Shaping a minibinder against an ASCH domain protein

This site on an ASCH domain-containing protein from Actinomycetes posed a mixed chemical problem. Arginines and a lysine lay among tyrosines and nonpolar side chains, so a binder had to cover greasy surface while compensating charged groups for the water they lost. Every structure and every effect on binding described here was predicted by computation, not measured.

Target sequence: MSTRRPATHNSQAKRPRTMPIYRQYFDLIASGEKTVEVRVAYESMKRIKVGDLINFTCRDLSCLTQVKRVGRYRTFKEMFGTERVEAVNPKATEDEQLEAIHAIFPPHKEALGVLTFEIERVDPS

Starting binder, 87 residues: NLLTPKELQELVDQYVDVLKYAKSKGIKVDVKGWGDDVEDRLPLAAPEPGGKITKSEFISVVNNWIADKKPSPGATKLIKEFLKSLQ

The two are predicted to dock like this:
């Protein structure tokens, strides 16, 4: 008779992760114009894998997405050597985006490493 | 009800105190890292940079972090008891 191990029991594995974001970025994700989200490599962010669901929120607004690809970089500058500037934000130049990103994630946070999540909106069938 | 910066800092400090308490009871807790994770999420709960958040939004940020990090049942219980005390 096998016993259930708590560490392997995954009764809530399908729950979308909720990620609050600023309204301007929320609108770009909801419109489909922004397809790449950027975060620093906190341990909780490293657990996000291809196929995972992310529910982006801004107050009472929400937009469900699925992760299609995960990228990892040493710095935000290195990230833009690979990720398309327009995919992260089609409304801003690379320099404008770096300024905004560094305001959110200062140098000691960037030192953790950079993660990108390519996302696709999930349409109800 | 938007939290003032002082009120928000008091909630963050209380969350960190719960982490310290859990560690003092022998539960495996990364006090600095788990504190930083929540602190870094809090500004993004507002709709724009520099915006304020409500107590309900603070509670949601911590709950979302728990769901993502999946701390041990002991740590989770203590953190959720703290969140319930705020309601």
């Amino acid at each position: 008779m096998s016993t259930r191990r708590p560490a392997t029991h995954n009764s809530q594995a399908k729950r979308p992760r909720t990620m609050p974001i600023y309204r301007q970025y929320f609108d770009l994700i909801a419109s489909g114009e922004k397809t790449v989200e950027v975060r620093v490599a906190y341990e909780s962010m490293k657990r996000i894998k291809v196929g995972d669901l992310i529910n982006f929120t801004c107050r009472d607004l929400s937009c469900l997405t699925q992760v299609k690809r995960v990228g990892r970089y040493r710095t935000f500058k290195e990230m833009f050597g690979t990720e398309r500037v327009e995919a992260v934000n089609p409304k801003a130049t690379e320099d404008e985006q770096l300024e905004a990103i560094h305001a959110i994630f200062p140098p000691h946070k960037e030192a953790l490493g950079v993660l990108t999540f390519e996302i696709e909106r999930v349409d109800p069938s | 009800n938007l939290l003032t910066p002082k009120e928000l800092q008091e909630l963050v400090d209380q969350y960190v105190d719960v982490l310290k308490y859990a560690k003092s009871k022998g539960i495996k807790v990364d006090v600095k890292g788990w504190g930083d994770d929540v602190e870094d999420r809090l500004p993004l709960a507002a709709p724009e940079p520099g915006g304020k958040i409500t107590k309900s939004e603070f509670i949601s940020v911590v709950n979302n972090w728990i769901a993502d990090k999946k701390p041990s049942p002991g740590a989770t219980k203590l953190i959720k008891e703290f969140l319930k005390s705020l309601q």

Each variant was made from the incumbent, the best design up to that point, and compared with it. Target residues are always identified as such, and all others belong to the binder.

1. N64D+D68Q changed helix 3, where N64 rested against target T18, and D68 formed a salt bridge with target R17 and a backbone hydrogen bond to target R47. The pair was predicted to be very harmful. No reliable binding pose emerged, so the contacts could not explain the result, and neither replacement could be blamed alone.

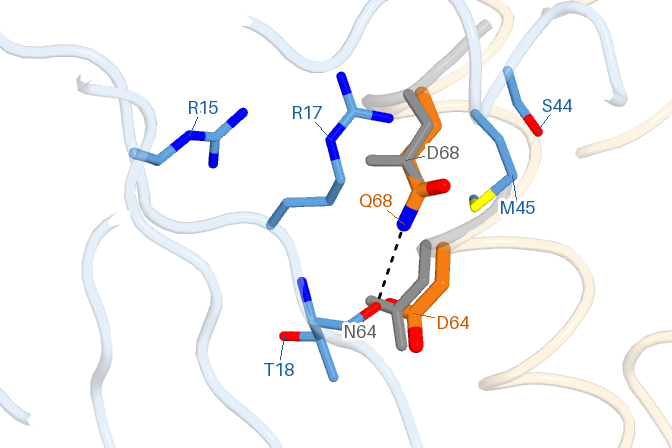
D68Q and N64D are shown near target R17, T18 and S44, with old side chains gray, new ones orange and target residues blue. Here and below, any dashes link polar atoms that lie close in one sampled model; the description keeps to bonds found in a majority of the models.

2. D36V+N64Y replaced a helix 2 aspartate that grazed target K109, along with the asparagine lying on target T18. The predicted effect was severely harmful. The binder could not be placed on the target with confidence. A bulky ring may have fitted poorly at position 64, but the loss of charge at 36 could also have mattered.

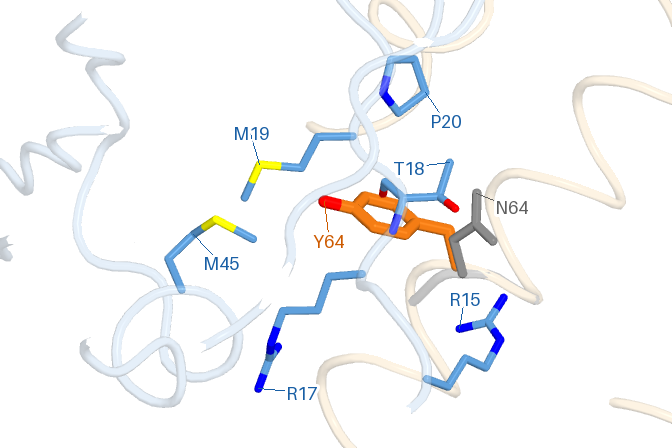
N64Y is shown near target R17, T18 and P20, with the variant laid onto the earlier design's pose.

3. L44K+E57H altered a helix 2 leucine that leaned on target Y22 and a helix 3 glutamate salt-bridged to target R59. This variant was predicted to be harmful. K44 lay near the like charge of target R39, and H57 made no lasting contact. The pose shifted, bringing D30, K32 and D36 against the target, while D40 lost its hydrogen bond to target Y42 and salt bridge with target K109. Making the binder more positive probably suited this basic surface poorly.

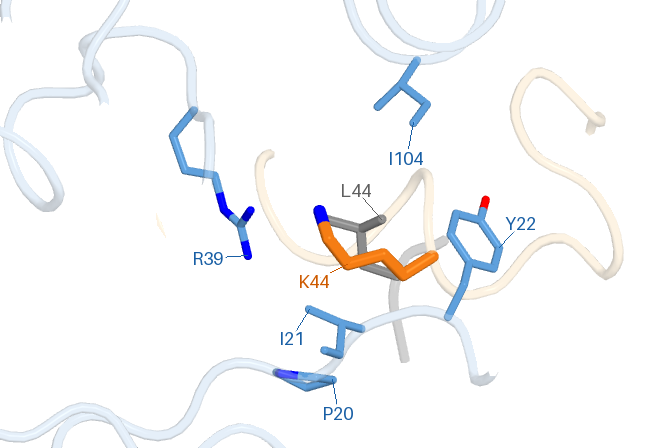
L44K is shown among target P20, I21, Y22, R39 and I104.

4. E57W+K70D exchanged the glutamate paired with target R59 and a loop lysine close to the like charge of target R47. Together they were predicted to be strongly harmful. There was no dependable pose to inspect. Losing the salt bridge may have outweighed any relief of repulsion, though the two effects were not separated.

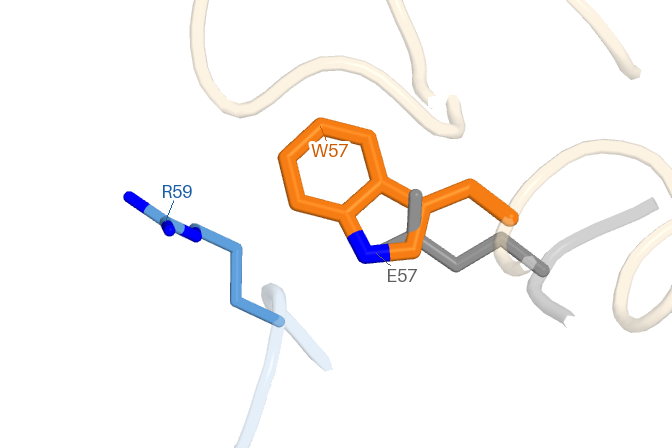
E57W is shown beside target R59.

5. Y15F removed the hydroxyl from a helix 1 tyrosine that had no lasting contact with the target. It was predicted to be very helpful, and this variant became the incumbent. F15 also stayed off the interface, but D36 now lay against target Y42 and made a backbone hydrogen bond to it, while K69 met target E43. The effect was presumably indirect: a less polar ring may have improved the binder's internal packing and so the placement of its helices.

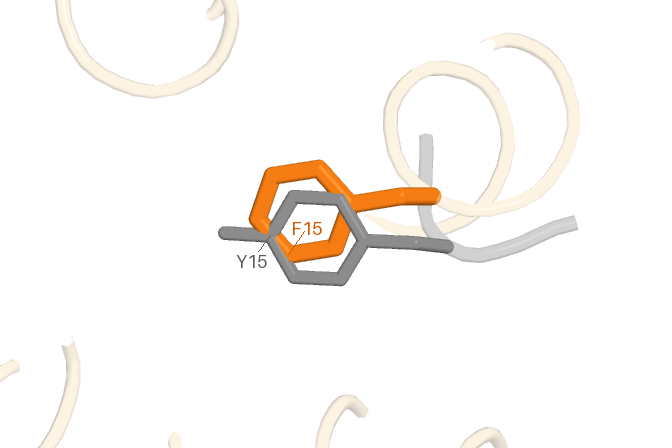
Y15F is shown with no target residue close enough to be drawn.

6. N64M put a longer, nonpolar side chain in place of the asparagine on target T18. The replacement was predicted to be very harmful. M64 kept that contact and reached target P20, and D68 met target S44, but D36 and D37 lost their hold on target Y42. Extra bulk on helix 3 may have levered part of helix 2 away, so that a local gain carried a cost elsewhere.

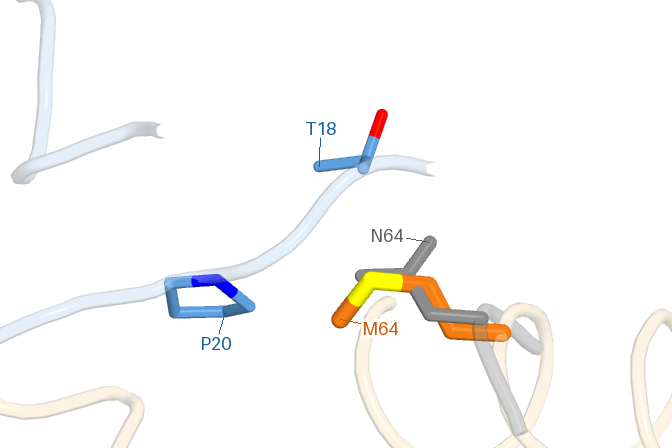
N64M is shown with target T18 and P20.

7. R41L replaced a helix 2 arginine that hydrogen-bonded to target S44. A strongly harmful effect was predicted. Leucine, whose side chain cannot form hydrogen bonds, found no steady partner. D68 bonded to target S44 instead, yet D36 and D37 again parted from target Y42. The arginine probably helped to seat this stretch of helix 2.

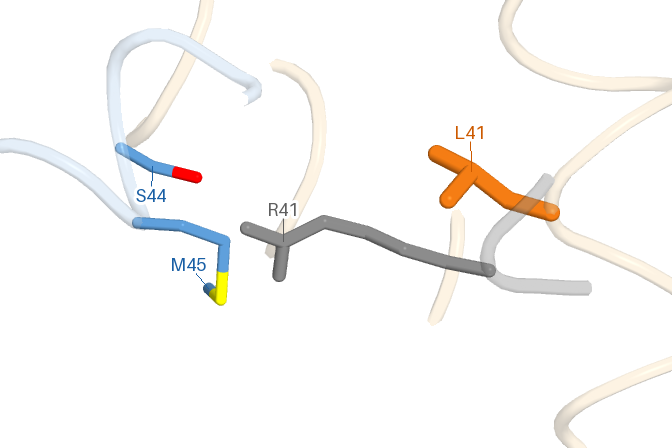
R41L is shown with target S44 and M45.

8. L44F enlarged the leucine that rested on target Y22. Although the side chain stayed hydrophobic, the change was predicted to be severely harmful. F44 touched target P20, I21, Y22, R39 and I104, but the binder adopted a different pose. The rigid ring likely could not fit the original arrangement, and wider contact at one residue did not make a better interface.

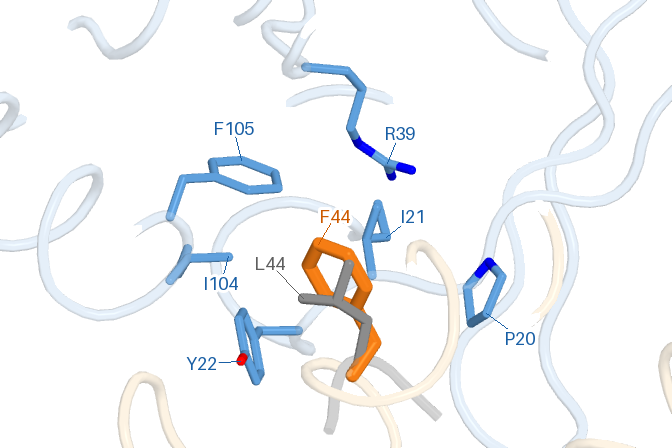
L44F is shown among target P20, I21, Y22, R39, I104 and F105.

9. D37E lengthened a helix 2 aspartate that lay against target Y42 and hydrogen-bonded to target S44. It was predicted to be harmless, without real gain, and the incumbent stayed. E37 kept both interactions, which suggested room for an extra methylene when the carboxylate was preserved.

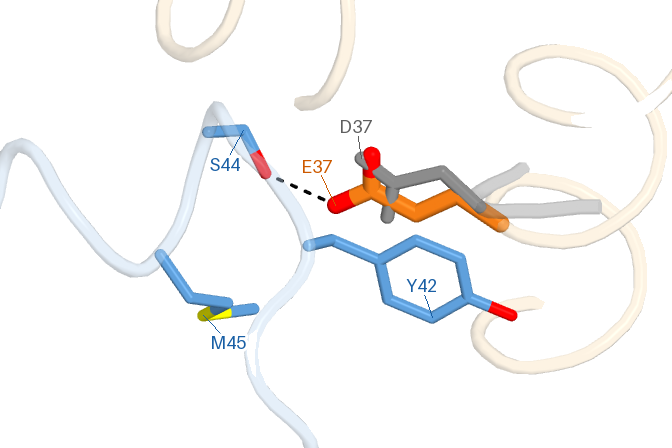
D37E is shown with target Y42, S44 and M45.

10. A46M+P49L changed the loop after helix 2, where A46 brushed target I21, Y22 and R59, and P49 sat on target Y22. The combination was predicted to be very harmful. No trustworthy pose resulted. Larger side chains may have crowded the loop, or losing proline may have loosened it, but there were no contacts to settle the question.

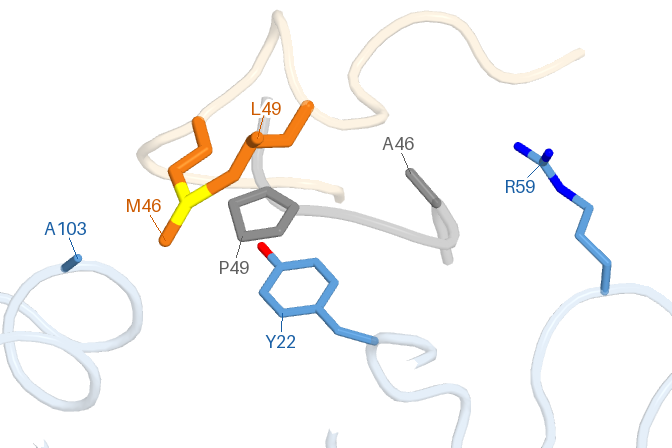
P49L and A46M are shown near target Y22, R59 and A103, with the variant laid onto the earlier design's pose.

11. P43M+K69Q replaced a helix 2 proline that scarcely reached target Y22 and a helix 3 lysine lying against target E43 and S44. The pair was predicted to be helpful, and both joined Y15F in the new incumbent. M43 and L44 now touched target I104, and D40 met target F105. Q69 hydrogen-bonded to target E43 and made a backbone hydrogen bond to target R47. Better nonpolar coverage and new polar bonds could each have contributed, apparently outweighing the approach of R41 to the like charge of target R17.

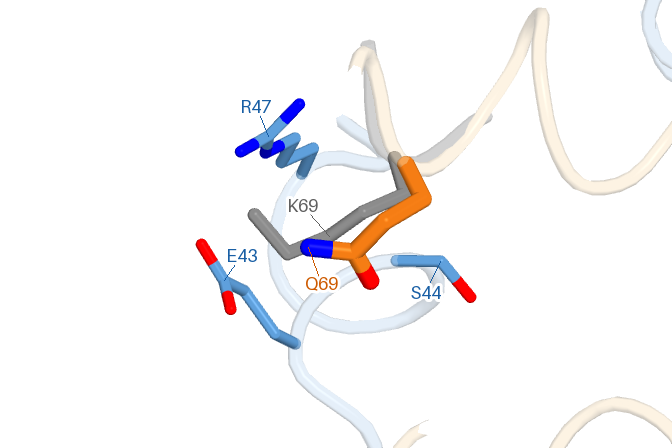
K69Q is shown with target E43, S44 and R47.

12. E57K+D68Y replaced the helix 3 acids that formed salt bridges with target R59 and R17, respectively. This was predicted to be strongly harmful. K57 only grazed target R59, and K52 lost its backbone hydrogen bond to that arginine. Y68 spread over target R17, T18, S44 and I48 and hydrogen-bonded to the target's backbone. Those contacts apparently could not make up for removing negative charge, and adding positive charge, opposite arginines.

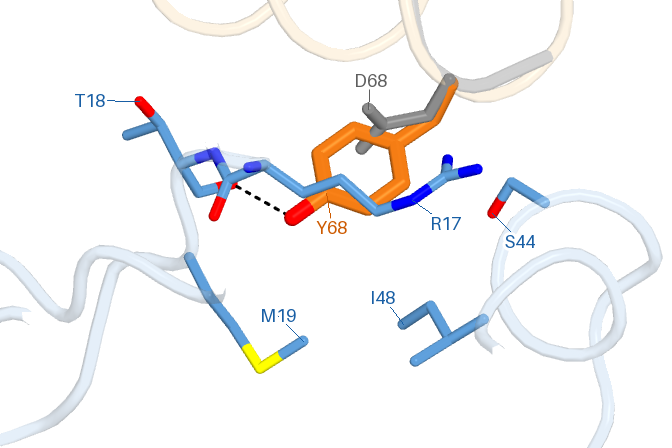
D68Y is shown among target R17, T18, M19, S44 and I48.

13. E48F put an aromatic ring in place of a loop glutamate that only skimmed target Y22. The predicted effect was neutral, and the replacement was not kept. F48 made equally little contact, although Q69 gained a hydrogen bond to the backbone of target S44. Position 48 probably lay too far toward the rim to matter much.

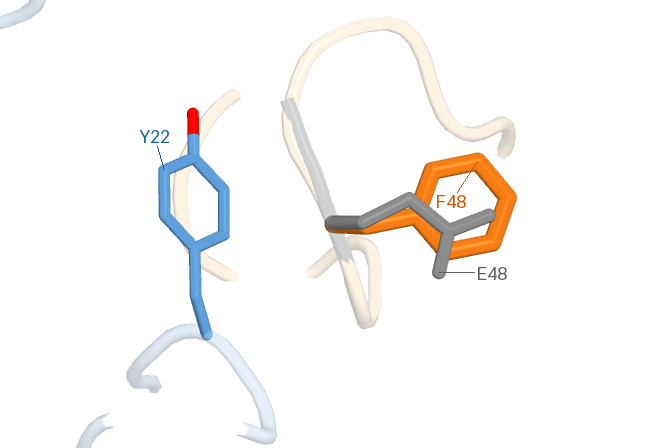
E48F is shown beside target Y22.

14. P49Y replaced the loop proline that sat on target Y22. It was predicted to be harmful. Y49 had no steady partner, and P47 lost both its backbone pairing with target R23 and its contact with target R59. L44 traded its packing against target Y22 for a backbone hydrogen bond to it and contacts with target R39 and F105. The large ring likely disturbed the way the loop lay on the target.

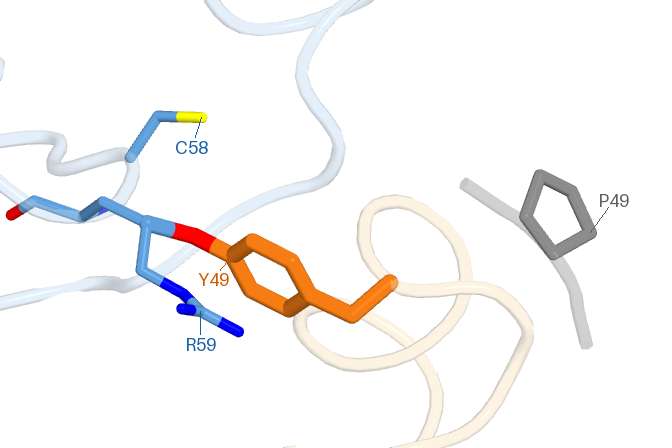
P49Y is shown near target C58 and R59, with the old binder laid onto the new pose.

15. E48Y placed tyrosine at the glutamate that skimmed target Y22. This variant was predicted to be harmless but no better, leaving the incumbent in place. Y48 hardly engaged that residue either, consistent with a largely exposed position that accepted an acid or an aromatic ring.

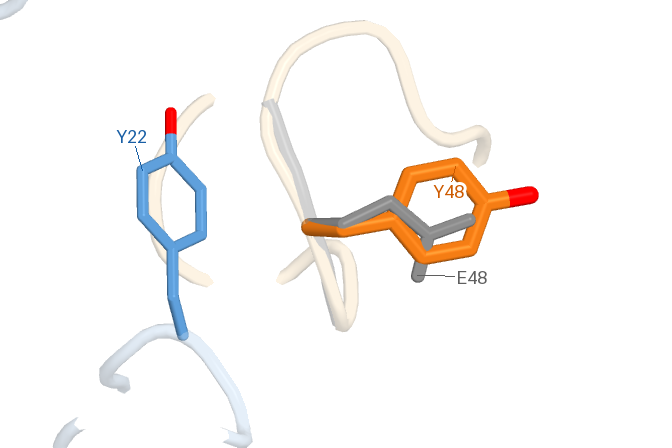
E48Y is shown beside target Y22.

16. P49A+Q69F changed the proline on target Y22 and the glutamine hydrogen-bonded to target E43. The pair was predicted to be about neutral and was not carried forward. A49 still rested on target Y22, suggesting that small size mattered more there than the proline ring. F69 lay against target E43, S44 and R47 and kept the backbone hydrogen bond to target R47. D68 exchanged its salt bridge with target R17 for a hydrogen bond to the backbone of target T18. Gains and losses may have cancelled.

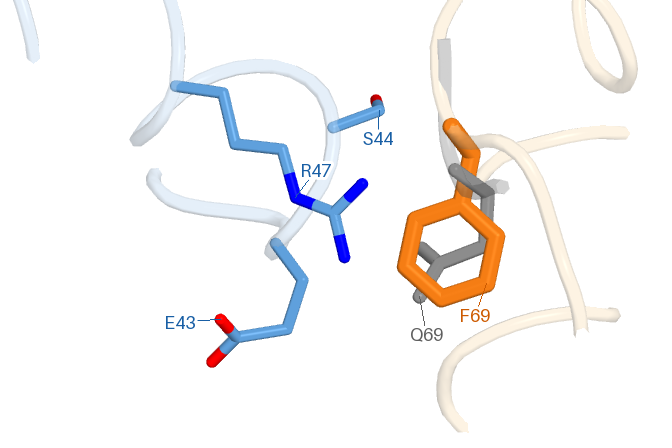
Q69F is shown with target E43, S44 and R47.

The best design overall was variant 11, which carried Y15F+P43M+K69Q. Together these replacements were predicted to be very helpful relative to the start, and the interface was modelled with confidence.

Final sequence: NLLTPKELQELVDQFVDVLKYAKSKGIKVDVKGWGDDVEDRLMLAAPEPGGKITKSEFISVVNNWIADQKPSPGATKLIKEFLKSLQ

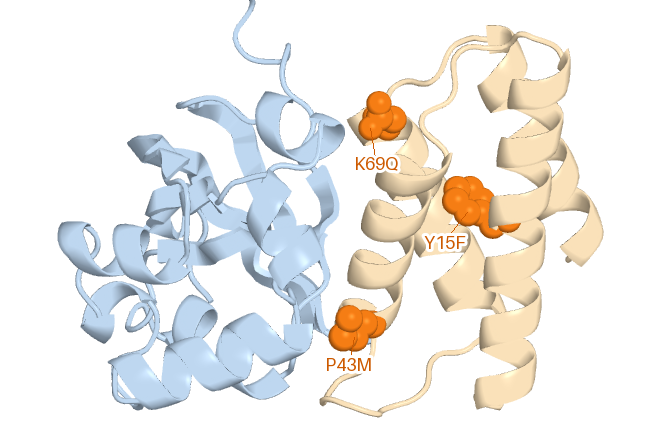
The whole final complex is shown with the target pale blue, the binder pale orange and the side chains from Y15F, P43M and K69Q as orange spheres.

The predictions favored a binder that met this target's positive charges with acids: D40 at target K109, E57 at target R59 and D68 at target R17, although that last bridge could be traded for other contacts. Helix 2 carried much of the interface, with D36 and either acid at 37 against target Y42, and R41 bonded to target S44. Flexible nonpolar side chains, M43 and L44, covered the patch at target Y22 and I104, though M43 was only tested together with Q69. The loop suited a compact proline or alanine at 49, with P47 pairing with the backbone of target R23, while position 48 was permissive. Helix 3 did best with asparagine at 64, and accepted glutamine at 69, or phenylalanine alongside A49. Away from the interface, phenylalanine was strongly preferred to tyrosine at 15.

The predictions disfavored larger side chains at 44, 49 and 64, leucine at 41, and every combination that removed the acid at 57 or 68. Above all, they disfavored extra contact at one position when it came with unseating helix 2 or the loop that followed it.